Q: What surface does this nanobody cover?

A: It covers strands, helices and loops of a putative transmembrane protein from Methylocaldum, where hydrophobic side chains mix with charged ones. All structures and outcomes here are computed, not measured, and may be mistaken.

Q: The target sequence is: MILPSLAFTVTLAAAAERWDIDALMHALSRIESGEKRYTEIKTMAVLKEPMRLSGTLSYRAPSFLEKRVLAPFEERYTVDGDSLTIENPAKGIKQTLSLASQPAIWAFVESIRAPLAGDLATLNRFYKISFGGSQRNWLLALVPTEPDMARLVRFVRIRGSNDRIDRIEIEETGGDLSVMTIEHQP

The starting nanobody, numbered sequentially rather than by an antibody scheme, is: QVQLVESGGGLVQPGGSLRLSCAASGFTFGSAIPGWYRQAPGKQRELVARFTSDGGTEYADSVKGRFTISGDNAKNTVYLQMNSLKPEDTAVYYCNAELPPKPTFFGSADYWGQGTQVTVSS

In silico complex, binder last:
């Protein structure tokens, strides 16, 4: 009678400095509030040149997130708890939605809000997560698993340093790309 | 650089007709959702007519049966045919192009024209 051998492979990992996803979540969760300016570049197949947007991104723990577009035209997206408010004065739009009733929008909101809340469980609900890089140059890669978002978005990639998010990239299934660069000024 | 240039506005008597045009450059209307909006003095901008993502059209109730939106991809131009005009149709009319619908993106990819004045008075 031949029993299969249970072989444990011991991987010699580099000791010392581990900047893993738990360390990132802990660092981000210490942020209580902030407001940063951003520039966003949208590269779209239908445009001869990329589109540029700019505005502010605001966070207040535990659940408030706001994106304001200030150029080229005013828009405001305010999330607090389960509530999303969308304002577009040029189109006469002001509406409030429940995130729970909008799974693709909810998944997108949580790609930003959940990391800032240190909420890995919520992030895992919507995404397959990959994490890499160093403490000074980390990458959080998110591949949607929620069906409605997966039809629209191929990935979300978030880059940063320590407790700062510097760049958010979104690639659509059609190949269009949005890159938001967040400013961290003195 | 994206531009939308409206033309065809003017002064017209009640019951008259006008045809507005919106020529696009820097993108192709066939890849966008075109629309017409208007703003009367002291009022909020409102939808007049738009294409929908499923290939249909949507009109404000106040213009149904009188206004028709259409497009000409070869000329990269969208039109608003306005018939049976009323004094209440007096406004600045704006062309809008909603570039690809992004239910998951915050930040519309919208472009607007400069507007063309339509005045309906006797």
């Amino acid at each position: 009678m031949i029993l299969p051998s249970l072989a444990f492979t011991v991987t010699l990992a580099a000791a010392a400095e581990r900047w893993d996803i738990d360390a990132l979540m802990h660092a981000l969760s210490r942020i209580e509030s902030g407001e940063k300016r951003y520039t966003e570049i949208k590269t779209m197949a239908v445009l001869k040149e990329p589109m540029r947007l700019s505005g502010t991104l605001s966070y207040r723990a535990p659940s408030f997130l706001e994106k304001r577009v200030l150029a080229p035209f005013e828009e405001r997206y305010t999330v607090d708890g389960d509530s999303l408010t969308i304002e577009n004065p040029a189109k006469g739009i002001k509406q409030t939605l429940s995130l729970a009733s909008q799974p693709a929008i909810w998944a997108f909101v949580e790609s930003i809000r959940a990391p800032l809340a240190g909420d890995l469980a919520t992030l895992n609900r919507f995404y397959k997560i990959s994490f890499g890089g160093s403490q000074r140059n980390w990458l959080l890669a998110l591949v949607p698993t929620e069906p409605d978002m997966a039809r629209l978005v191929r990935f979300v990639r978030i880059r940063g340093s320590n407790d700062r998010i510097d760049r958010i990239e979104i690639e659509e299934t059609g190949g269009d790309l949005s890159v938001m660069t967040i400013e961290h000024q003195p | 650089q994206v531009q939308l240039v409206e033309s065809g506005g003017g002064l017209v008597q009640p019951g008259g007709s006008l045809r507005l045009s919106c020529a696009a450059s820097g993108f192709t209307f066939g890849s966008a959702i075109p629309g017409w909006y208007r703003q009367a003095p002291g009022k909020q901008r409102e939808l007049v007519a738009r294409f929908t993502s499923d290939g249909g059209t949507e009109y404000a109730d106040s213009v149904k049966g009188r206004f028709t939106i259409s497009g000409d991809n070869a000329k990269n131009t969208v039109y608003l045919q306005m018939n049976s005009l009323k004094p209440e149709d007096t406004a600045v009319y704006y062309c809008n192009a909603e570039l690809p619908p992004k239910p998951t993106f915050f930040g519309s990819a919208d472009y607007w024209g400069q507007g063309t004045q339509v005045t309906v008075s006797s």

In the binder's CDR1 loop, Gly26 hydrogen-bonds backbone to backbone with target Lys48. What is the verdict on Gly26 to Ala?

A: Neutral; predicted binding is flat, so glycine stays. The bond survives, suggesting room for a methyl group.

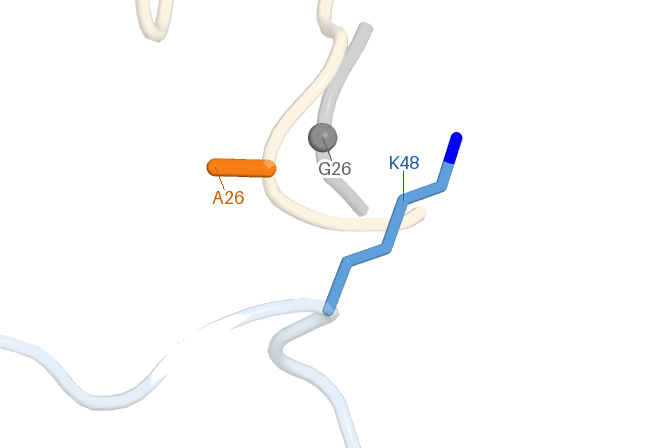
Gly26 to Ala beside target Lys48, with the old side chain gray, the new orange and target residues blue. The close-ups each come from a single predicted structure, whose polar contacts are dashed; the text goes by what most predictions agree on, which may be fewer bonds.

Q: In CDR3, Asp110 forms a salt bridge with target Lys91. Is Asp110 to Gln favourable?

A: Neither favourable nor harmful, as modelled. Glutamine hydrogen-bonds to target Glu75 and binder Asn96 to Lys91, perhaps offsetting the lost bridge.

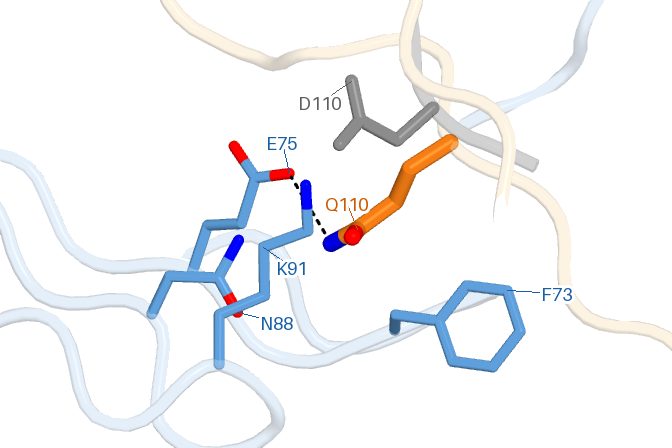
Asp110 to Gln, with target Glu75 and Lys91.

Q: Does Asp110 to Tyr, replacing that same bridging residue, make a stronger or weaker binder?

A: A weaker one, by prediction. The tyrosine cannot be placed reliably, so contacts offer no explanation.

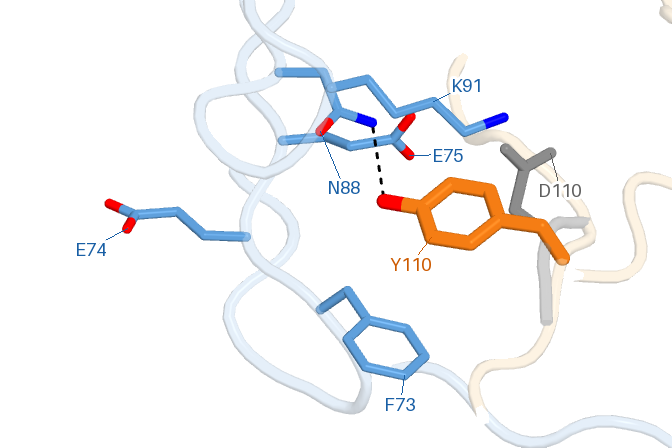
Asp110 to Tyr, with target Phe73, Glu75 and Lys91.

Q: CDR3's Thr104 only grazes target Phe108 and Val153. How would Thr104 to Arg fare?

A: Likely better than the start, and it carries forward. The pose shifts, and the arginine's backbone hydrogen-bonds to target Tyr77, while binder Phe105 and Phe106 lose some packing. The benefit may come from reseating the loop.

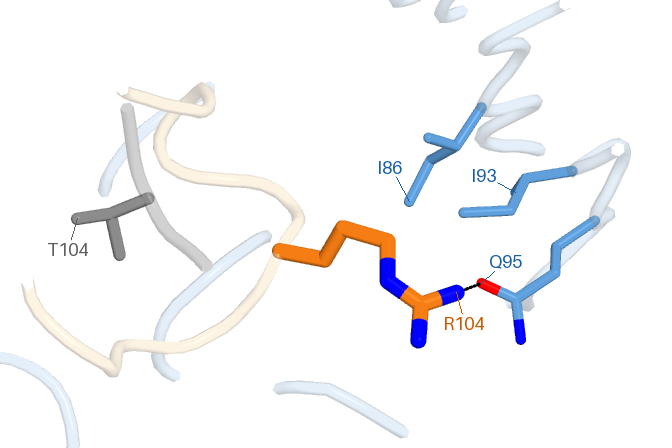
Thr104 to Arg, the old binder overlaid on the new pose, with target Ile86, Ile93 and Gln95.

Q: CDR3's Ser108 hydrogen-bonds to target Glu75 and Tyr77. Should Ser108 to Thr help?

A: No, predicted engagement is unaffected. Threonine holds no lasting contact, so those bonds may be dispensable.

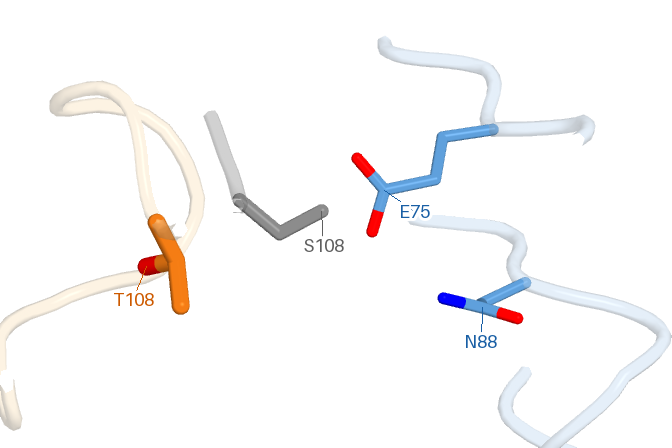
Ser108 to Thr, with target Glu75 and Asn88.

Q: CDR3's Tyr111 rests against target Leu47 and Met51. How do you judge Tyr111 to Ile?

A: Favourable; predicted binding rises, and the mutation is kept. Isoleucine only brushes that pair, but binder Val2 now meets target Leu47 and Glu49, with a backbone hydrogen bond to the latter. Removing the ring may let the binder's N-terminus approach.

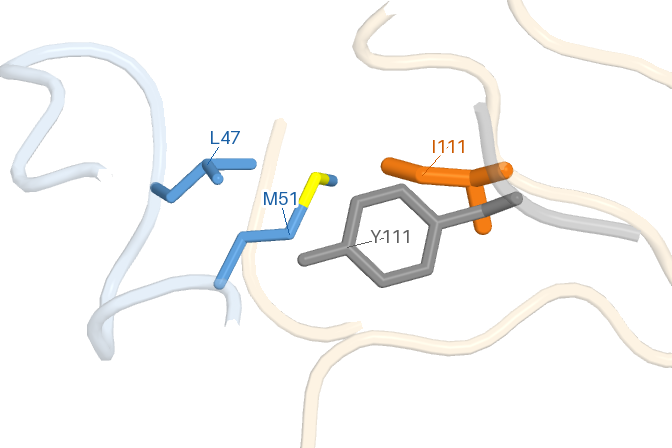
Tyr111 to Ile, with target Leu47 and Met51.

Q: Back at the backbone bond with target Lys48, is Gly26 to Pro favourable?

A: No, it is predicted to be strongly unfavourable. Proline touches Lys48, but the bond disappears, as do binder Val2's contacts. Proline lacks an amide hydrogen and restricts the backbone, either of which could spoil this pairing.

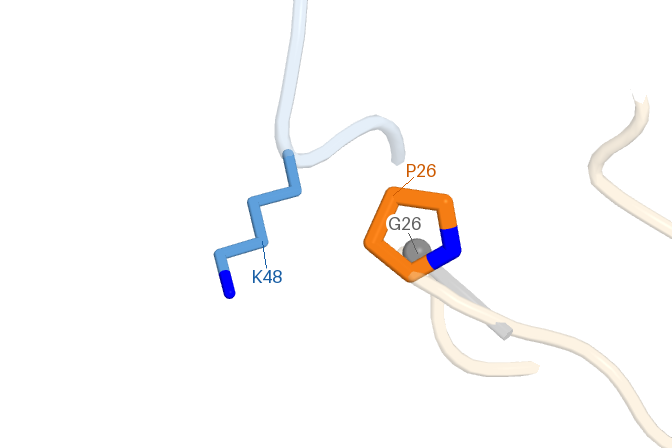
Gly26 to Pro beside target Lys48.

Q: Asp110 still pairs with target Lys91. Is Asp110 to Tyr stronger or weaker on the best design so far?

A: Weaker again in the prediction. Tyrosine lies against target Phe73 and Lys91 and hydrogen-bonds to Glu75, but Lys91 loses its bridges to both this position and binder Glu98. Since glutamine is tolerated, the ring's bulk may matter more than the missing charge.

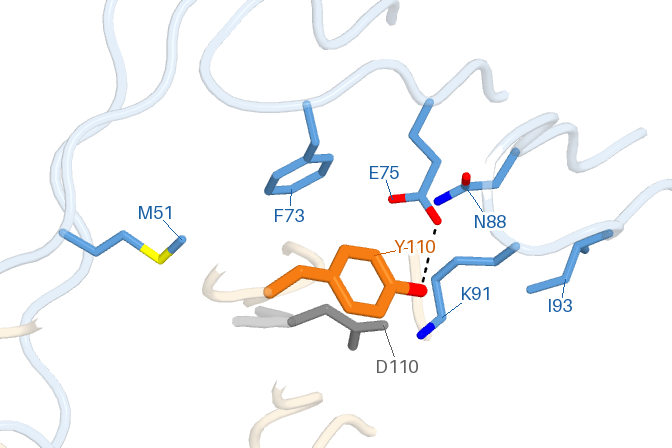
Asp110 to Tyr among target Phe73, Glu75, Asn88 and Lys91.

Q: CDR3's Lys102 makes salt bridges with target Glu172 and Asp176. How would Lys102 to Arg do?

A: Likely on par. Arginine finds no stable partner, suggesting those bridges contribute little.

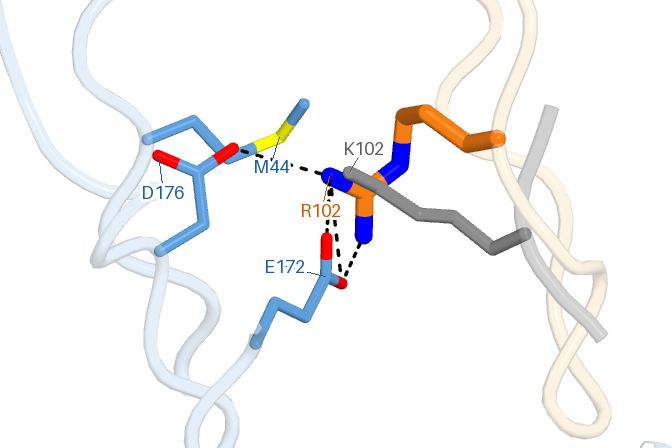
Lys102 to Arg, with target Glu172 and Asp176.

Q: CDR3's Glu98 forms a salt bridge with target Lys91. Would you expect Glu98 to Arg to help?

A: No, it is expected to hinder binding severely. Arginine hardly reaches Lys91, and binder Ala109 leaves target Met44. Reversing the charge probably turns attraction into repulsion.

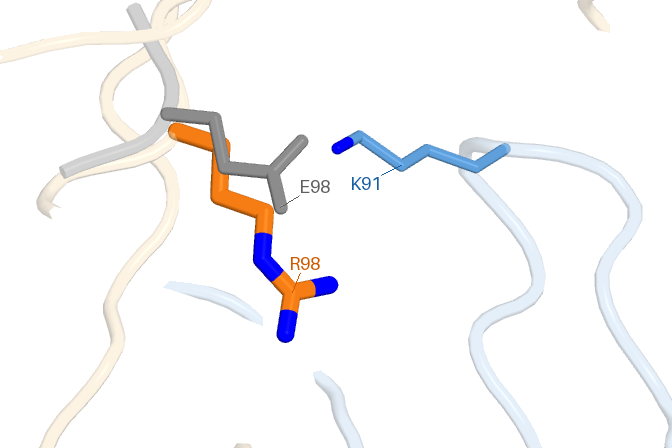
Glu98 to Arg beside target Lys91.

Q: CDR3's Ala109 sits against target Met44 and Met51. What is your verdict on Ala109 to Glu?

A: Neutral; computed binding holds level. Glutamate keeps Met44 and forms a salt bridge with target Lys42, but lies near target Glu172, so attraction and repulsion may cancel.

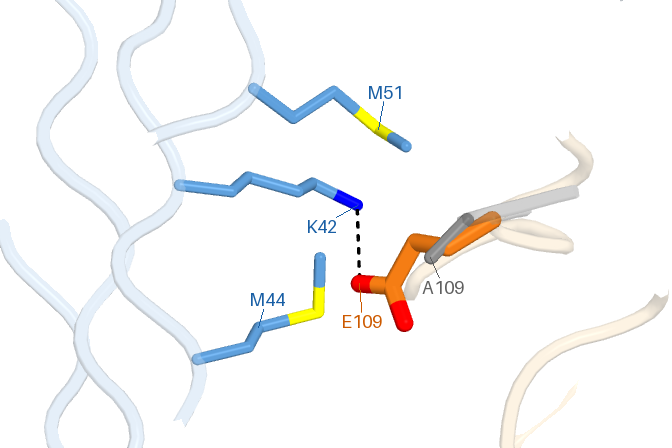
Ala109 to Glu, with target Lys42, Met44 and Met51.

Q: CDR3's Leu99 covers target Met44, Val46 and Leu47. Is Leu99 to Val a favourable mutation?

A: It is predicted to be neutral. The shorter side chain retains only Val46, so full coverage seems unnecessary.

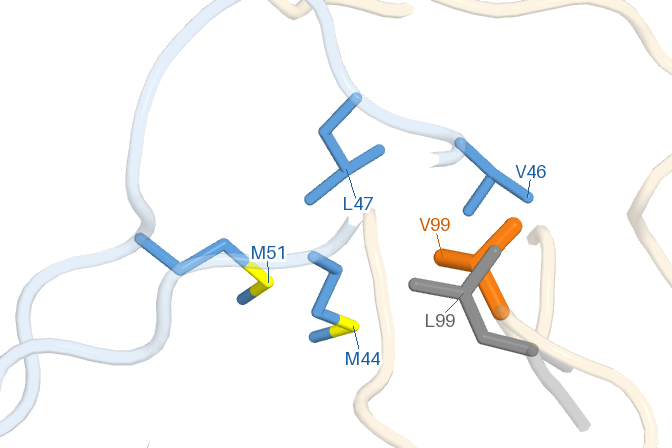
Leu99 to Val, with target Met44, Val46 and Leu47.

Q: Returning to the alanine against target Met44 and Met51, is the Ala109 to Phe variant stronger or weaker?

A: Weaker, as modelled. The ring contacts target Lys42 and Leu53 instead, and binder Val2 and Leu99 lose contacts. It may be too large to settle beside the methionines.

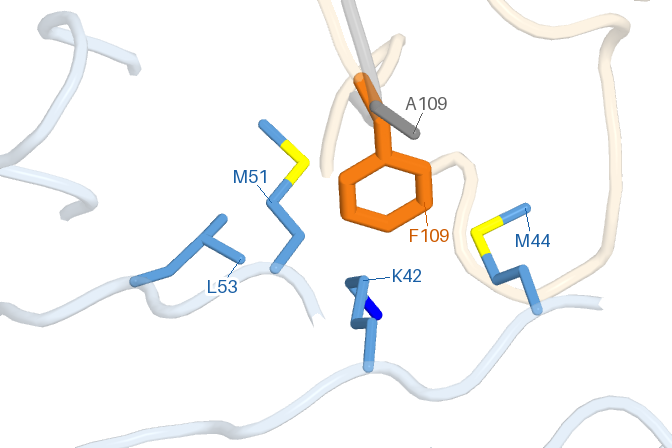
Ala109 to Phe, with target Lys42, Met44, Met51 and Leu53.

Q: CDR3's Phe106 touches target Phe108 and Ile170, and its backbone bonds to Lys67. How would Phe106 to Tyr fare?

A: Likely level with the best design so far. It adds contact with target Ser178 and a hydrogen bond to Glu172, which may only repay the cost of taking the hydroxyl out of water.

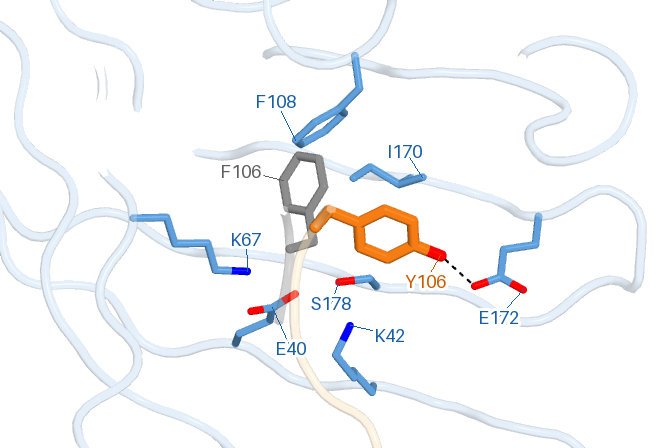
Phe106 to Tyr, with target Phe108, Ile170, Glu172 and Ser178.

Q: Should Phe106 to Pro, at that same site, help?

A: No, modelled engagement seems unchanged. Proline keeps the backbone bond and meets target Tyr77, Ile105 and Phe108, while binder Phe105 takes over target Ile170. The loop apparently compensates.

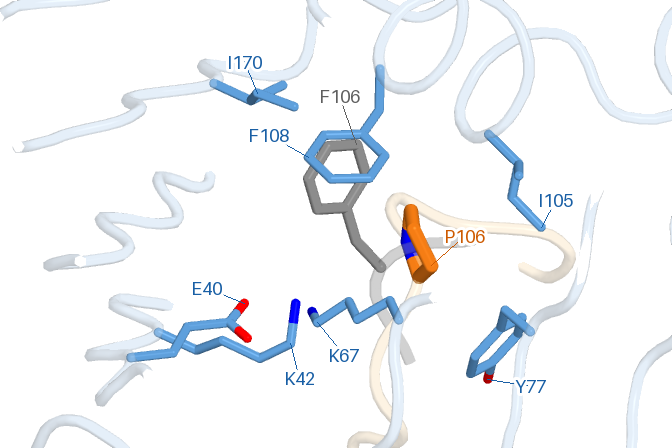
Phe106 to Pro, with target Lys67, Tyr77, Ile105 and Phe108.

Q: How do you rate Gly26 to Arg, where the backbone pairs with target Lys48?

A: Unfavourable; predicted binding falls. Arginine keeps that bond and adds a salt bridge to target Glu49, but binder Val2 loses hold of target Leu47 and Glu49. The long side chain may displace the N-terminus.

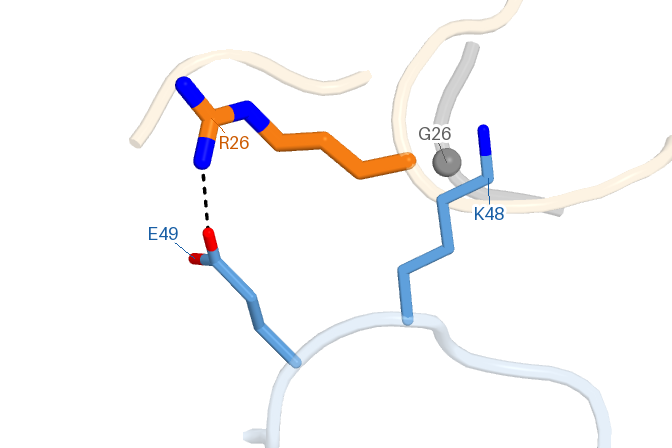
Gly26 to Arg, with target Lys48 and Glu49.

Q: Is Leu99 to Trp favourable, where leucine lies over target Met44, Val46 and Leu47?

A: Neither helpful nor harmful, by prediction. Tryptophan covers the same residues, so the patch seems to accept bulk without rewarding it.

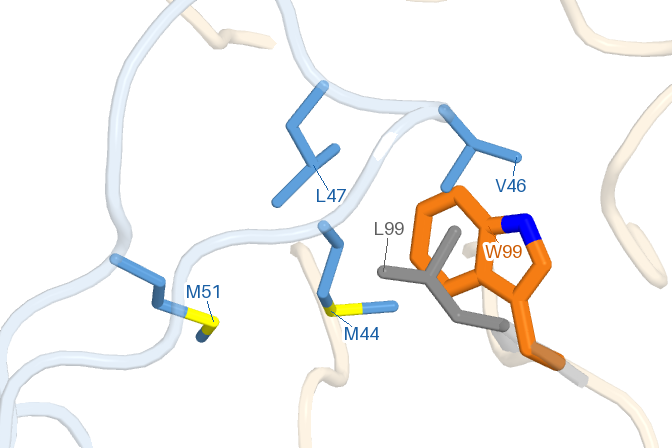
Leu99 to Trp, with target Met44, Val46 and Leu47.

Q: And Ala109 to Ile, again starting from contact with target Met44 and Met51: stronger or weaker?

A: Stronger, as modelled, and it is kept. The pose shifts, and isoleucine nestles against target Lys42, Met51 and Phe73. Binder Pro100 picks up target Met44, and binder Asn96 hydrogen-bonds to target Lys91, though Val2 loses some contact. A branched hydrophobic side chain may fill space that alanine leaves open and phenylalanine fits poorly.

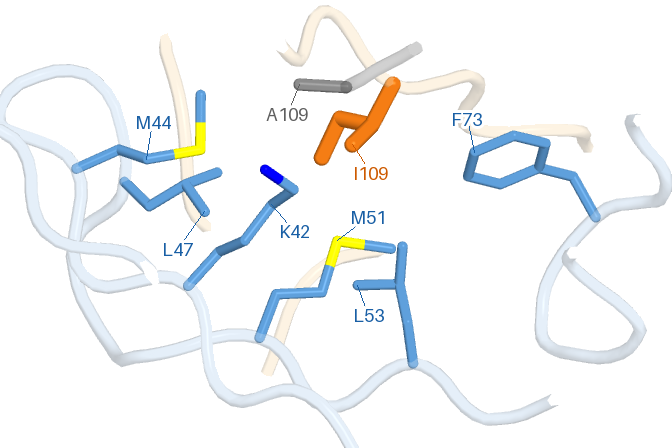
Ala109 to Ile, with target Lys42, Met51 and Phe73.

Q: Which design is best overall?

A: The one combining Thr104 to Arg, Tyr111 to Ile and Ala109 to Ile. It is predicted to bind far better than the start, with moderate confidence in its interface.

Its sequence is: QVQLVESGGGLVQPGGSLRLSCAASGFTFGSAIPGWYRQAPGKQRELVARFTSDGGTEYADSVKGRFTISGDNAKNTVYLQMNSLKPEDTAVYYCNAELPPKPRFFGSIDIWGQGTQVTVSS

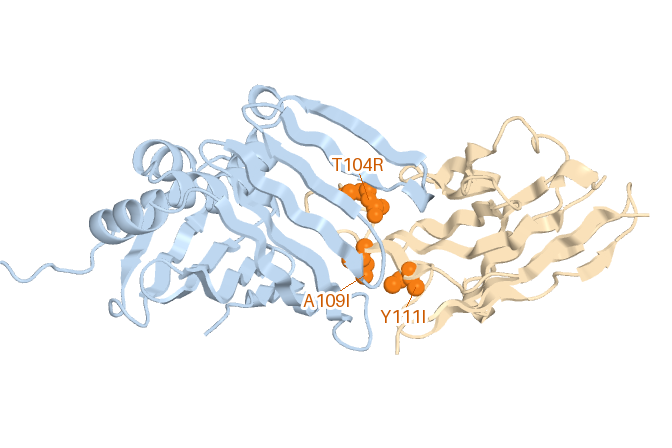
The final complex, with the target pale blue, the binder pale orange and side chains differing from the start as orange spheres.

Q: What does this target want from a binder?

A: The predictions favour an interface led by CDR3. Target Lys91 draws salt bridges from binder Glu98 and Asp110, with framework Tyr37 and Trp112 alongside. Keep 98 acidic, while 110 also accepts glutamine. Isoleucine suits 109 and 111, beside target Met51, and arginine suits 104, which in the final pose bridges to target Glu75. Binder Leu99, Phe105 and Phe106 cover hydrophobic patches, although 99 and 106 tolerate quite different sizes, and conservative swaps at 102 and 108 change little.

Position 26 is best left small, its backbone paired with target Lys48. The predictions argue most against proline there and arginine at 98, and also against arginine at 26, phenylalanine at 109 and tyrosine at 110.